# Editing an antibody against a Bacillus group-specific protein

A phenylalanine on one strand of this Bacillus group-specific protein offers an aromatic surface among charged neighbours. That patch is the target site for an antibody Fv. Everything said here about structures and binding outcomes comes from computation, not measurement.

Target sequence: MSLKRKSESLNDLKSVIMFFIKDVKTDLFITTKGKKLYRANAYECKSEGLLCQVGDIDGGKTVLVEYPDIKRIEDKIEGIVYYEINE

Starting design: VH: QVQLVQSGAEVKKPGASVKVSCKASGYTFTNYYIEWVRQAPRQGLEWMGEIIPYKGRTRLNQKFKDRVTMTRDTSTSTVYMELSSLRSEDTAVYYCARRDQRYGLAYWGQGTLVTVSS VL: DIVMTQTPLSLSVTPGQPASISCRSSQSLLFSDDFSFLYWYLHKPGQPPQLLIYEASNRLSGVPDRFSGSGSGTDFTLKISRVEAEDVGVYYCMQIKQLPFTFGGGTKVEIK

Here is the predicted structure of the unmutated complex.
């Protein structure tokens, strides 16, 4: 079906970004450690985090989701979990 | 403001192909999937597939996979849907719509009637 | 594929009276315990489908408050508290949880 990857460290997250998600650009659900969900229509990989476009019925709204805050990154439609920290 | 404008109505014979265009404006074209939905006379709505303009990746309804091609031209902010080997049951209004992760399909093109008749 | 089943097939409603439309999915549309990937549309002749309700229960800005959606998981309802002439058309539920995206069979609402 789809590639799954789980990771707990910031270095693992940067590896996931470099090798698995930098070219996806769309369709990401990002869950933070504070349990906030960002449903990105699009994103850019910045040095500090993912700059996500979310909640866009009329025009773009962007949110920087910093890498240390990220708990999980997934493509829910394809059923791919790119990254997740938990036990 | 977000707008999707489709090409005009088409009349085709069985066995031909049709290519419908959908020109987007008012938003960043490469950031959103475009869905294609059709409605045949006296029938419900049927999802045909989608394209993300960024790299042109498509996801197609298996029912149409062998007959549908979706492409885009980022320089004109236009997506295309081509349906080949047309049959009379392909007579329908074809819609493009933009998908938002939260709001779904809130913005639609005006529709393109394709009539397939001998 | 997720099968979406709407009932009734049609409604004939006296103006000002309520209407209720049911949609049932063959699989749960729930994302975690948070929201359902269920959307309601009104399709009027000569116009594209119009989004009314997103994520089962959220009314899109500009949609009259006589429209309300409810339900979660597999069982969903669209209610119109007082049907008006402009509400005539075919109502569809749609899921975008998984491919292929699917619509219900439609419910035609008419004024009698």
């Amino acid at each position: 079906m789809s590639l799954k990857r789980k990771s707990e460290s910031l270095n693992d997250l940067k590896s996931v970004i470099m090798f698995f998600i930098k070219d996806v650009k769309t369709d990401l659900f990002i869950t933070t450690k504070g349990k906030k969900l960002y449903r990105a229509n699009a994103y850019e990989c910045k040095s500090e985090g993912l700059l996500c476009q979310v909640g866009d019925i009329d025009g773009g709204k962007t949110v920087l989701v910093e890498y240390p805050d990220i708990k999980r990154i997934e493509d829910k439609i394809e059923g791919i979990v790119y990254y997740e920290i938990n036990e | 403001q977000v707008q999707l404008v489709q090409s005009g109505a088409e009349v085709k014979k069985p066995g031909a192909s049709v290519k419908v265009s959908c020109k987007a404006s008012g938003y960043t074209f490469t950031n959103y999937y475009i869905e294609w939905v059709r409605q045949a006379p006296r029938q419900g709505l049927e999802w045909m597939g989608e394209i993300i303009p960024y790299k042109g990746r498509t996801r197609l309804n298996q029912k149409f996979k062998d007959r549908v091609t979706m492409t885009r031209d980022t320089s004109t902010s236009t997506v295309y849907m081509e349906l080949s080997s047309l049959r009379s049951e392909d007579t329908a209004v074809y819609y493009c719509a933009r998908r938002d992760q939260r709001y779904g399909l809130a913005y639609w093109g005006q529709g393109t009637l394709v009539t397939v008749s001998s | 594929d997720i099968v979406m089943t709407q009932t009734p097939l049609s409604l004939s409603v006296t103006p000002g009276q309520p209407a209720s439309i049911s949609c049932r999915s063959s699989q749960s549309l729930l994302f975690s315990d948070d929201f359902s990937f269920l959307y309601w549309y009104l399709h009027k002749p000569g116009q594209p489908p119009q989004l009314l309700i997103y994520e089962a229960s959220n009314r899109l800005s500009g949609v009259p408050d006589r429209f309300s959606g409810s339900g979660s998981g597999t069982d969903f309802t669209l209610k119109i508290s007082r049907v008006e002439a402009e509400d005539v058309g075919v109502y569809y539920c749609m899921q975008i949880k998984q491919l292929p995206f699917t619509f219900g069979g439609g419910t035609k609402v008419e004024i009698k």

HC and LC mark the antibody's heavy and light chains, and residues without a prefix belong to the target. Numbering is sequential along each chain. Each candidate is built from, and compared with, the best design so far.

## HC Gln101Arg/LC Phe37Leu

Q: HC Gln101 hydrogen-bonds to Asp27 and Asn41 and lies against Phe29 and Arg39, while LC Phe37 touches Phe29. What happens with arginine and leucine in their places?

A: The pair is predicted to be strongly damaging. No reliable binding arrangement emerges. Arginine may clash with Arg39, though the lost aromatic ring could also matter.

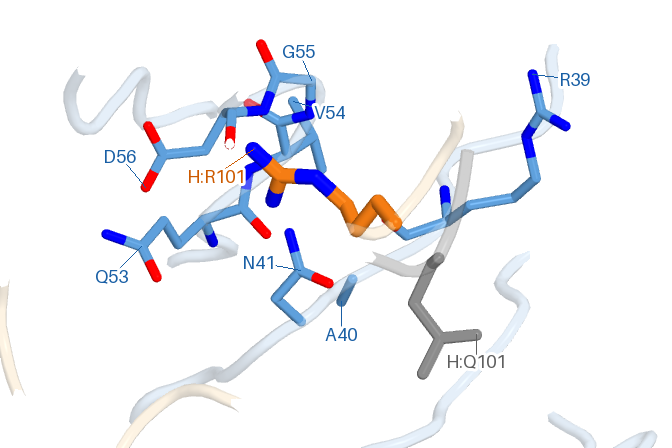
HC Gln101Arg is overlaid on the earlier pose near Arg39 and Asn41, with the old side chain gray, the new one orange and target residues blue. In every panel, a dashed line is a polar contact in that particular model; the text goes by what most predictions agree on, which may be fewer bonds.

## LC Phe31Tyr

Q: LC Phe31 rests against Phe29, Leu37 and Lys76. What does adding a hydroxyl do?

A: The predicted effect is positive, and the edit is carried forward. Tyrosine keeps the packing against Phe29 and Leu37 and hydrogen-bonds to Glu74. That bond probably outweighs the one lost between HC Asn31 and Gln53.

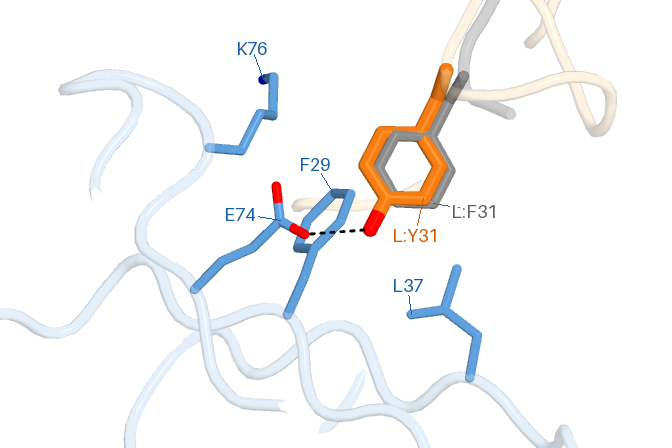
LC Phe31Tyr is shown with Phe29, Leu37, Glu74 and Lys76.

## LC Asp34Arg

Q: LC Asp34 only grazes Leu37. Does reversing its charge matter?

A: Arginine is predicted to be tolerated, without a gain, and is not kept. It reaches the Lys35 backbone and lies against Leu37, but these contacts apparently add little.

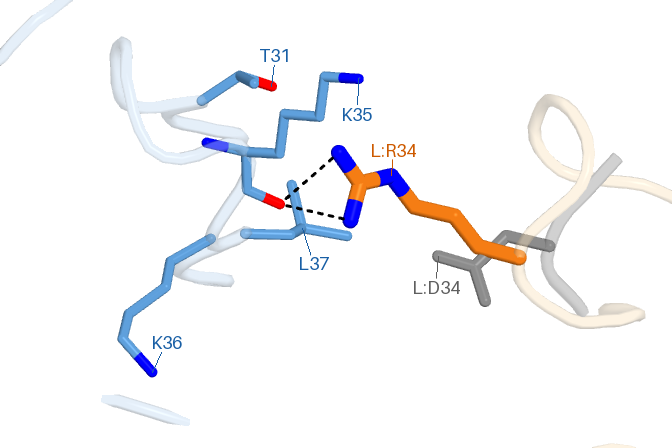
LC Asp34Arg appears beside Lys35 and Leu37.

## HC Arg59Asn/LC Lys97Trp

Q: HC Arg59 forms salt bridges with Asp27 and Glu78, while LC Lys97 brushes Lys76 and Ile77. How do asparagine and tryptophan fare?

A: The predicted effect is strongly negative. The complex cannot be modelled with confidence. Removing a positive charge from an acidic patch is a plausible cause, although tryptophan's bulk may contribute.

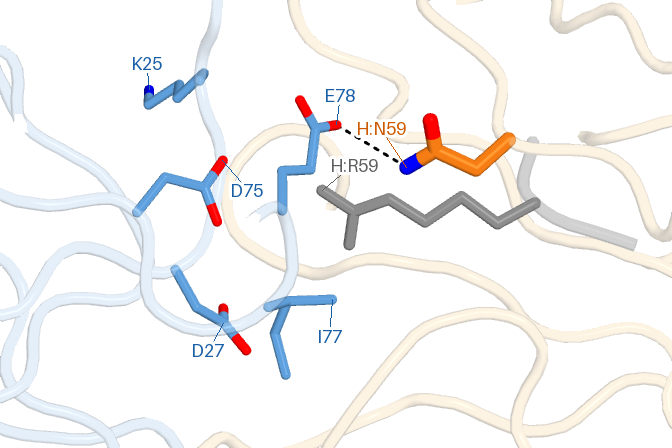
HC Arg59Asn is shown with Asp27, Asp75 and Glu78.

## LC Phe35Ile/LC Glu55Arg

Q: LC Phe35 contacts Phe29 and Arg39, and LC Glu55 pairs with the charge of Arg39. What follows from isoleucine and arginine here?

A: Together they are predicted to be severely damaging, leaving the antibody's placement uncertain. Arg39 would probably face a like charge while also losing an aromatic neighbour.

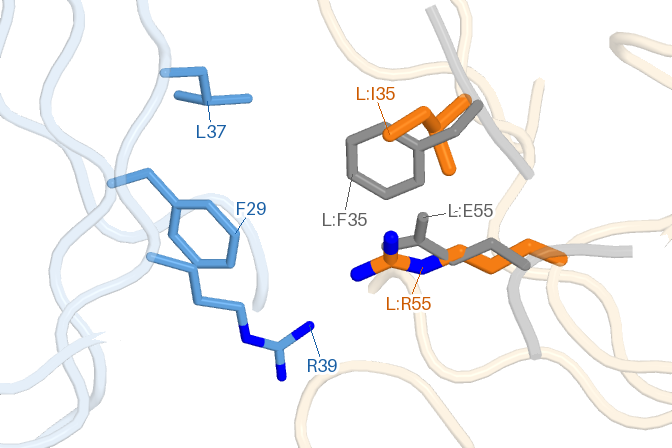
LC Phe35Ile/LC Glu55Arg appears with Phe29, Leu37 and Arg39.

## LC Lys97Asp

Q: LC Lys97 makes only glancing contact with Lys76 and Ile77. What does an acid do there?

A: The predicted effect is neutral, so lysine stays. Aspartate forms a salt bridge and a backbone hydrogen bond with Lys76, but LC Ile96 loses its own bond to that residue, perhaps cancelling the benefit.

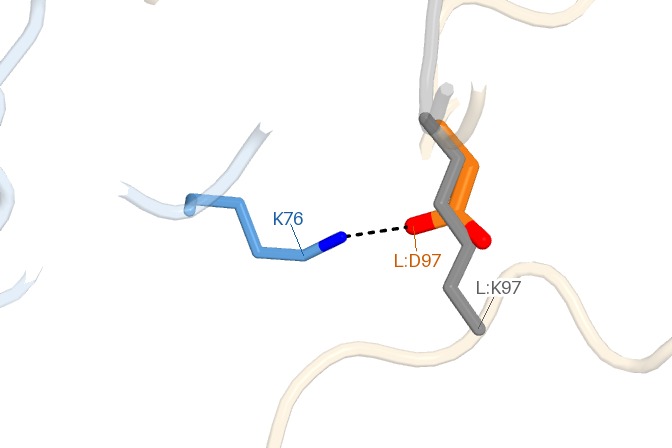
LC Lys97Asp is drawn beside Lys76.

## HC Asp100Ala/HC Tyr107Trp

Q: HC Asp100 hydrogen-bonds to Asn41 and the Asp56 backbone, and HC Tyr107 to Asp58 and the Ile57 backbone. How do alanine and tryptophan compare?

A: This candidate is predicted to be strongly damaging. Both new residues merely skim Asp56. The lost hydrogen bonds probably explain the decline, which new contacts at Asp23 and Thr26 do not offset.

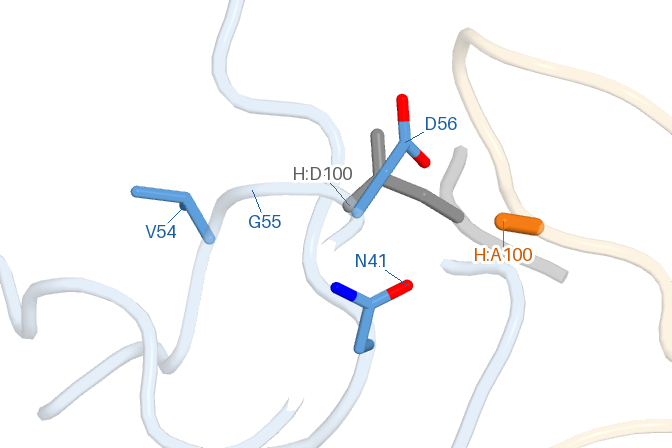
HC Asp100Ala is shown with Asn41, Gly55 and Asp56.

## HC Asp100Arg/HC Gln101Gly

Q: HC Asp100 and HC Gln101 both bond to Asn41, and the glutamine also bonds to Asp27 and the Ala40 backbone. What if they become arginine and glycine?

A: The predicted effect is sharply negative, with no dependable pose. Arginine may be too long for the aspartate's place, while glycine removes a side chain and may loosen the loop.

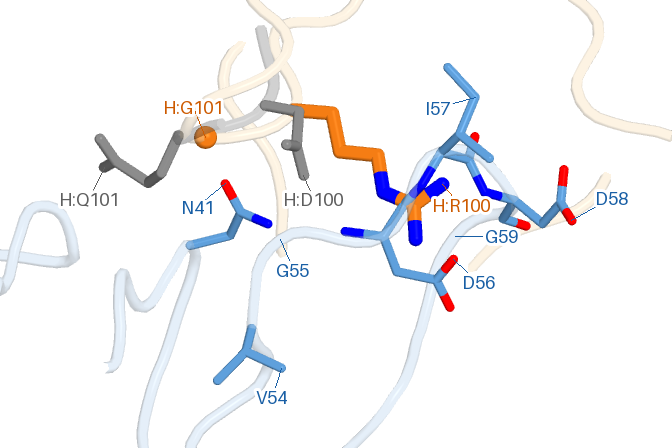
HC Asp100Arg/HC Gln101Gly is overlaid on the earlier pose near Asn41 and Asp56.

## HC Arg99Asp/LC Leu60Val

Q: HC Arg99 forms a salt bridge with Asp27, and LC Leu60 touches Ile57. What do aspartate and valine bring?

A: They are predicted to be highly damaging, and the binding geometry is unresolved. Repulsion from Asp27 seems likely, but the valine's share is unknown.

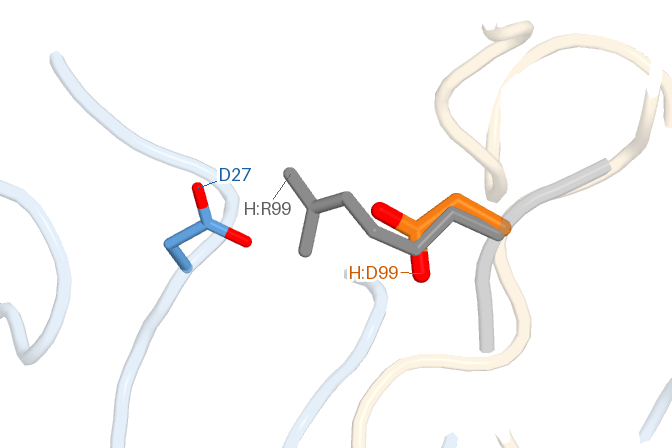
HC Arg99Asp is overlaid on the earlier pose beside Asp27.

## HC Ile52Leu/HC Arg59Gln

Q: HC Ile52 sits against Thr26, while HC Arg59 pairs with Asp27 and Glu78. How do leucine and glutamine perform?

A: The predicted effect is negative. Neither keeps a consistent contact with the target. Glutamine lacks the charge, and leucine's different branching may draw it away from Thr26.

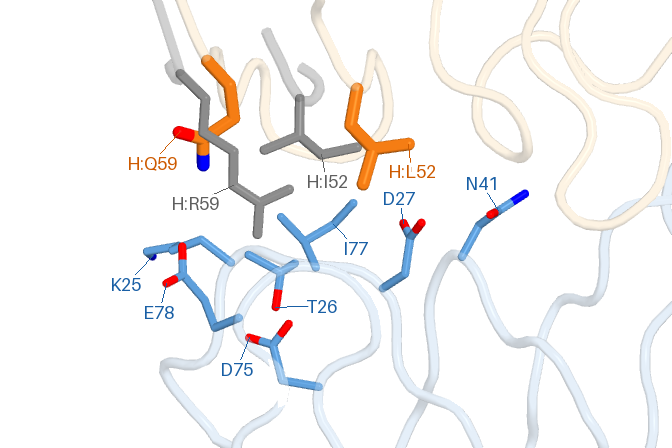
HC Ile52Leu/HC Arg59Gln appears with Thr26, Asp27 and Glu78.

## HC Lys55Asn/HC Gln101Tyr

Q: HC Lys55 forms a salt bridge with Asp23, and HC Gln101 fits against Arg39, Ala40 and Asn41. What comes of asparagine and tyrosine?

A: The combination is predicted to be severely damaging. No convincing complex forms. A rigid ring may not fit the glutamine's space, and asparagine cannot replace the lysine's charge.

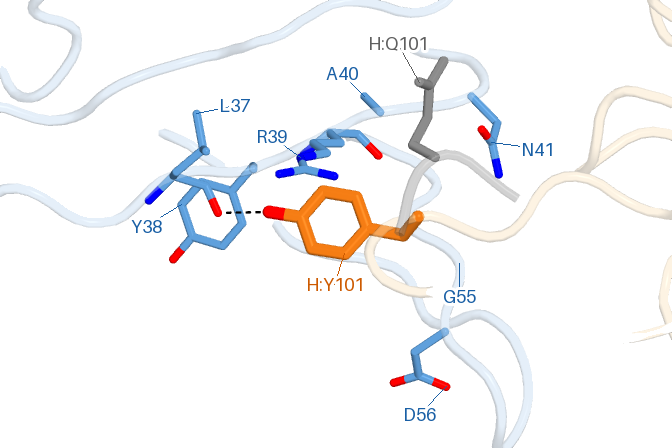
HC Gln101Tyr is shown with Arg39, Ala40 and Asn41.

## HC Ile52Asp/HC Asp100Arg

Q: HC Ile52 touches Thr26, and HC Asp100 bonds to Asn41 and the Asp56 backbone. What happens with aspartate and arginine, respectively?

A: The predicted effect is strongly negative, and no trustworthy pose results. The new acid may sit too near Asp27, while arginine could disrupt the bonding around Asn41.

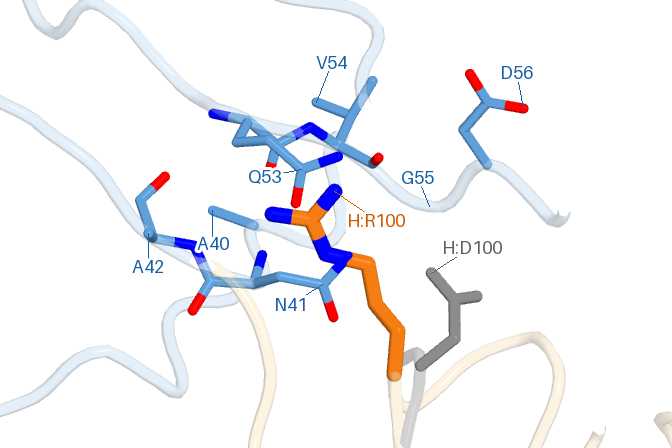
HC Asp100Arg is overlaid on the earlier pose near Asn41, Gly55 and Asp56.

## HC Ile52Tyr/HC Arg102Lys

Q: HC Ile52 contacts Thr26, and HC Arg102 lies against the similarly charged Arg39. How do tyrosine and lysine fare?

A: The pair is predicted to be advantageous, and both edits are kept. Tyrosine covers Lys25 and Thr26 and hydrogen-bonds to the Asn41 backbone, while lysine still touches Arg39. Nearby, HC Arg57 gains a salt bridge with Asp75 as HC Arg59 loses its link to Asp27. Tyrosine's reach, eased repulsion or both could be responsible.

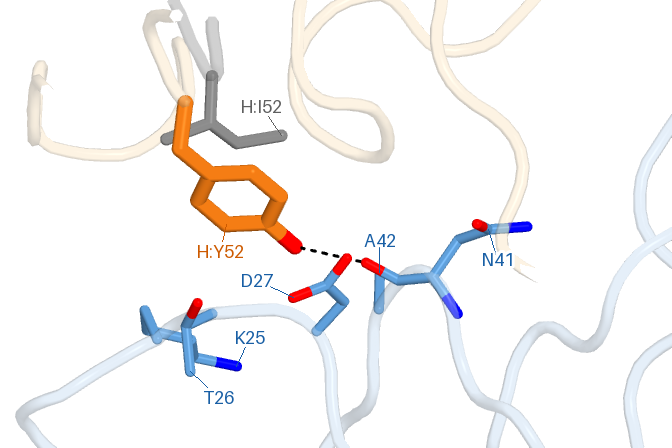
HC Ile52Tyr appears with Lys25, Thr26 and Asn41.

## HC Arg59Leu/HC Arg99Lys

Q: HC Arg59 now pairs with Asp75 and Glu78, and HC Arg99 with Asp27. What do leucine and lysine change?

A: This candidate is predicted to be damaging. Lysine preserves the Asp27 salt bridge, whereas leucine makes no lasting contact. That suggests the lost charge at HC position 59 is the larger cost.

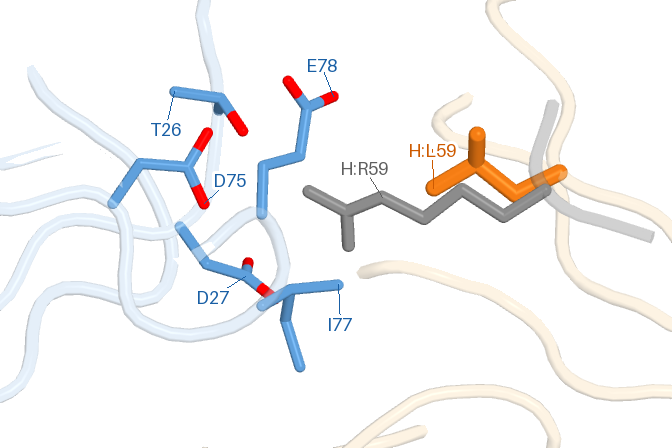
HC Arg59Leu is drawn with Asp75, Ile77 and Glu78.

## LC Tyr31Leu

Q: LC Tyr31 lies against Phe29 and Leu37 and bonds to Glu74. What does leucine do in its place?

A: The predicted effect is strongly negative. This edit alone leaves the complex without a reliable arrangement. Since phenylalanine supports the modelled interface without a hydroxyl, the aromatic ring is probably what matters most.

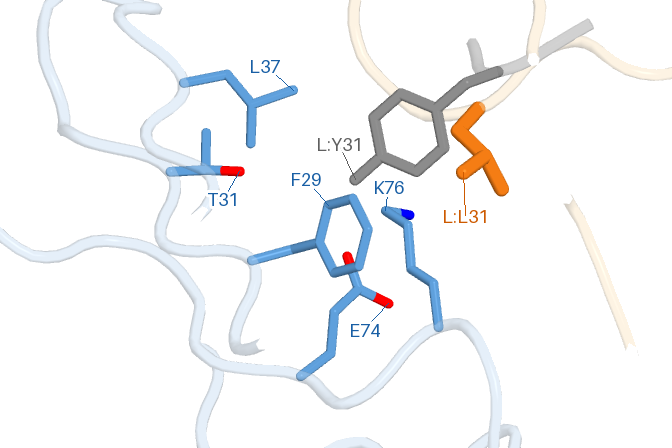
LC Tyr31Leu is shown with Phe29, Leu37 and Glu74.

## HC Tyr32Trp/HC Tyr103Ser

Q: HC Tyr32 contacts Asn41 and Gln53, while HC Tyr103 lies along Gly55, Asp56 and Ile57. What happens with tryptophan and serine?

A: These edits are predicted to be advantageous and are kept. Tryptophan extends to Gly55, and serine still touches Ile57. HC Lys102 gains a salt bridge with Asp58 and joins LC Tyr54 against Ile57, while HC Tyr107 loses contacts there. The smaller serine may let its neighbours settle differently, but neither edit is tested alone.

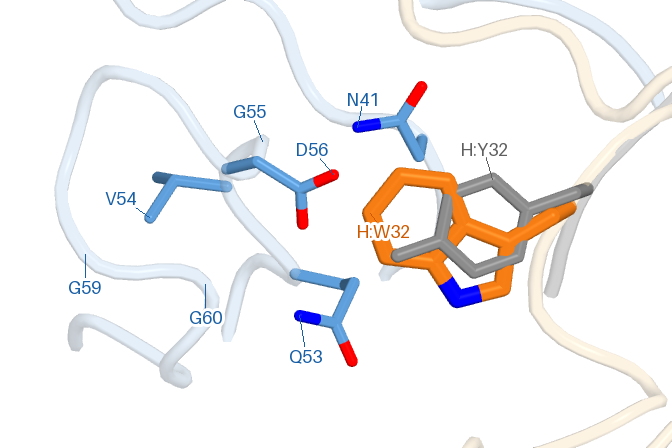
HC Tyr32Trp appears with Asn41, Gln53 and Gly55.

## What this target wants

The best design overall carries HC Tyr32Trp/HC Ile52Tyr/HC Arg102Lys/HC Tyr103Ser/LC Phe31Tyr. Relative to the start, their combined predicted effect is strongly positive.

Final design: VH: QVQLVQSGAEVKKPGASVKVSCKASGYTFTNWYIEWVRQAPRQGLEWMGEIYPYKGRTRLNQKFKDRVTMTRDTSTSTVYMELSSLRSEDTAVYYCARRDQKSGLAYWGQGTLVTVSS VL: DIVMTQTPLSLSVTPGQPASISCRSSQSLLYSDDFSFLYWYLHKPGQPPQLLIYEASNRLSGVPDRFSGSGSGTDFTLKISRVEAEDVGVYYCMQIKQLPFTFGGGTKVEIK

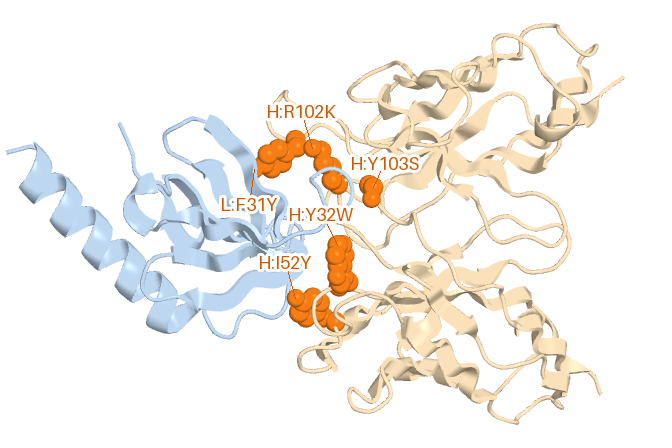
The final complex shows the target in pale blue and the binder in pale orange, with changed side chains as orange spheres.

The predictions favor an aromatic ring at LC position 31 against Phe29 and Leu37, preferably tyrosine, which also reaches Glu74. This is the clearest lesson because single edits isolate it.

Paired edits suggest keeping HC Asp100 and HC Gln101 for hydrogen bonds around Asn41, positive charges at HC positions 59 and 99 for Glu78 and Asp27, and LC Phe35, LC Phe37 and LC Glu55 around Phe29 and Arg39. Large aromatics at HC positions 32 and 52 are favored alongside HC Ser103 and HC Lys102.

The predictions argue against reversing the charges in established salt bridges, stripping aromatic rings from around Phe29, or replacing the polar residues facing Asn41. Extra contacts from LC positions 34 and 97 bring no clear predicted gain.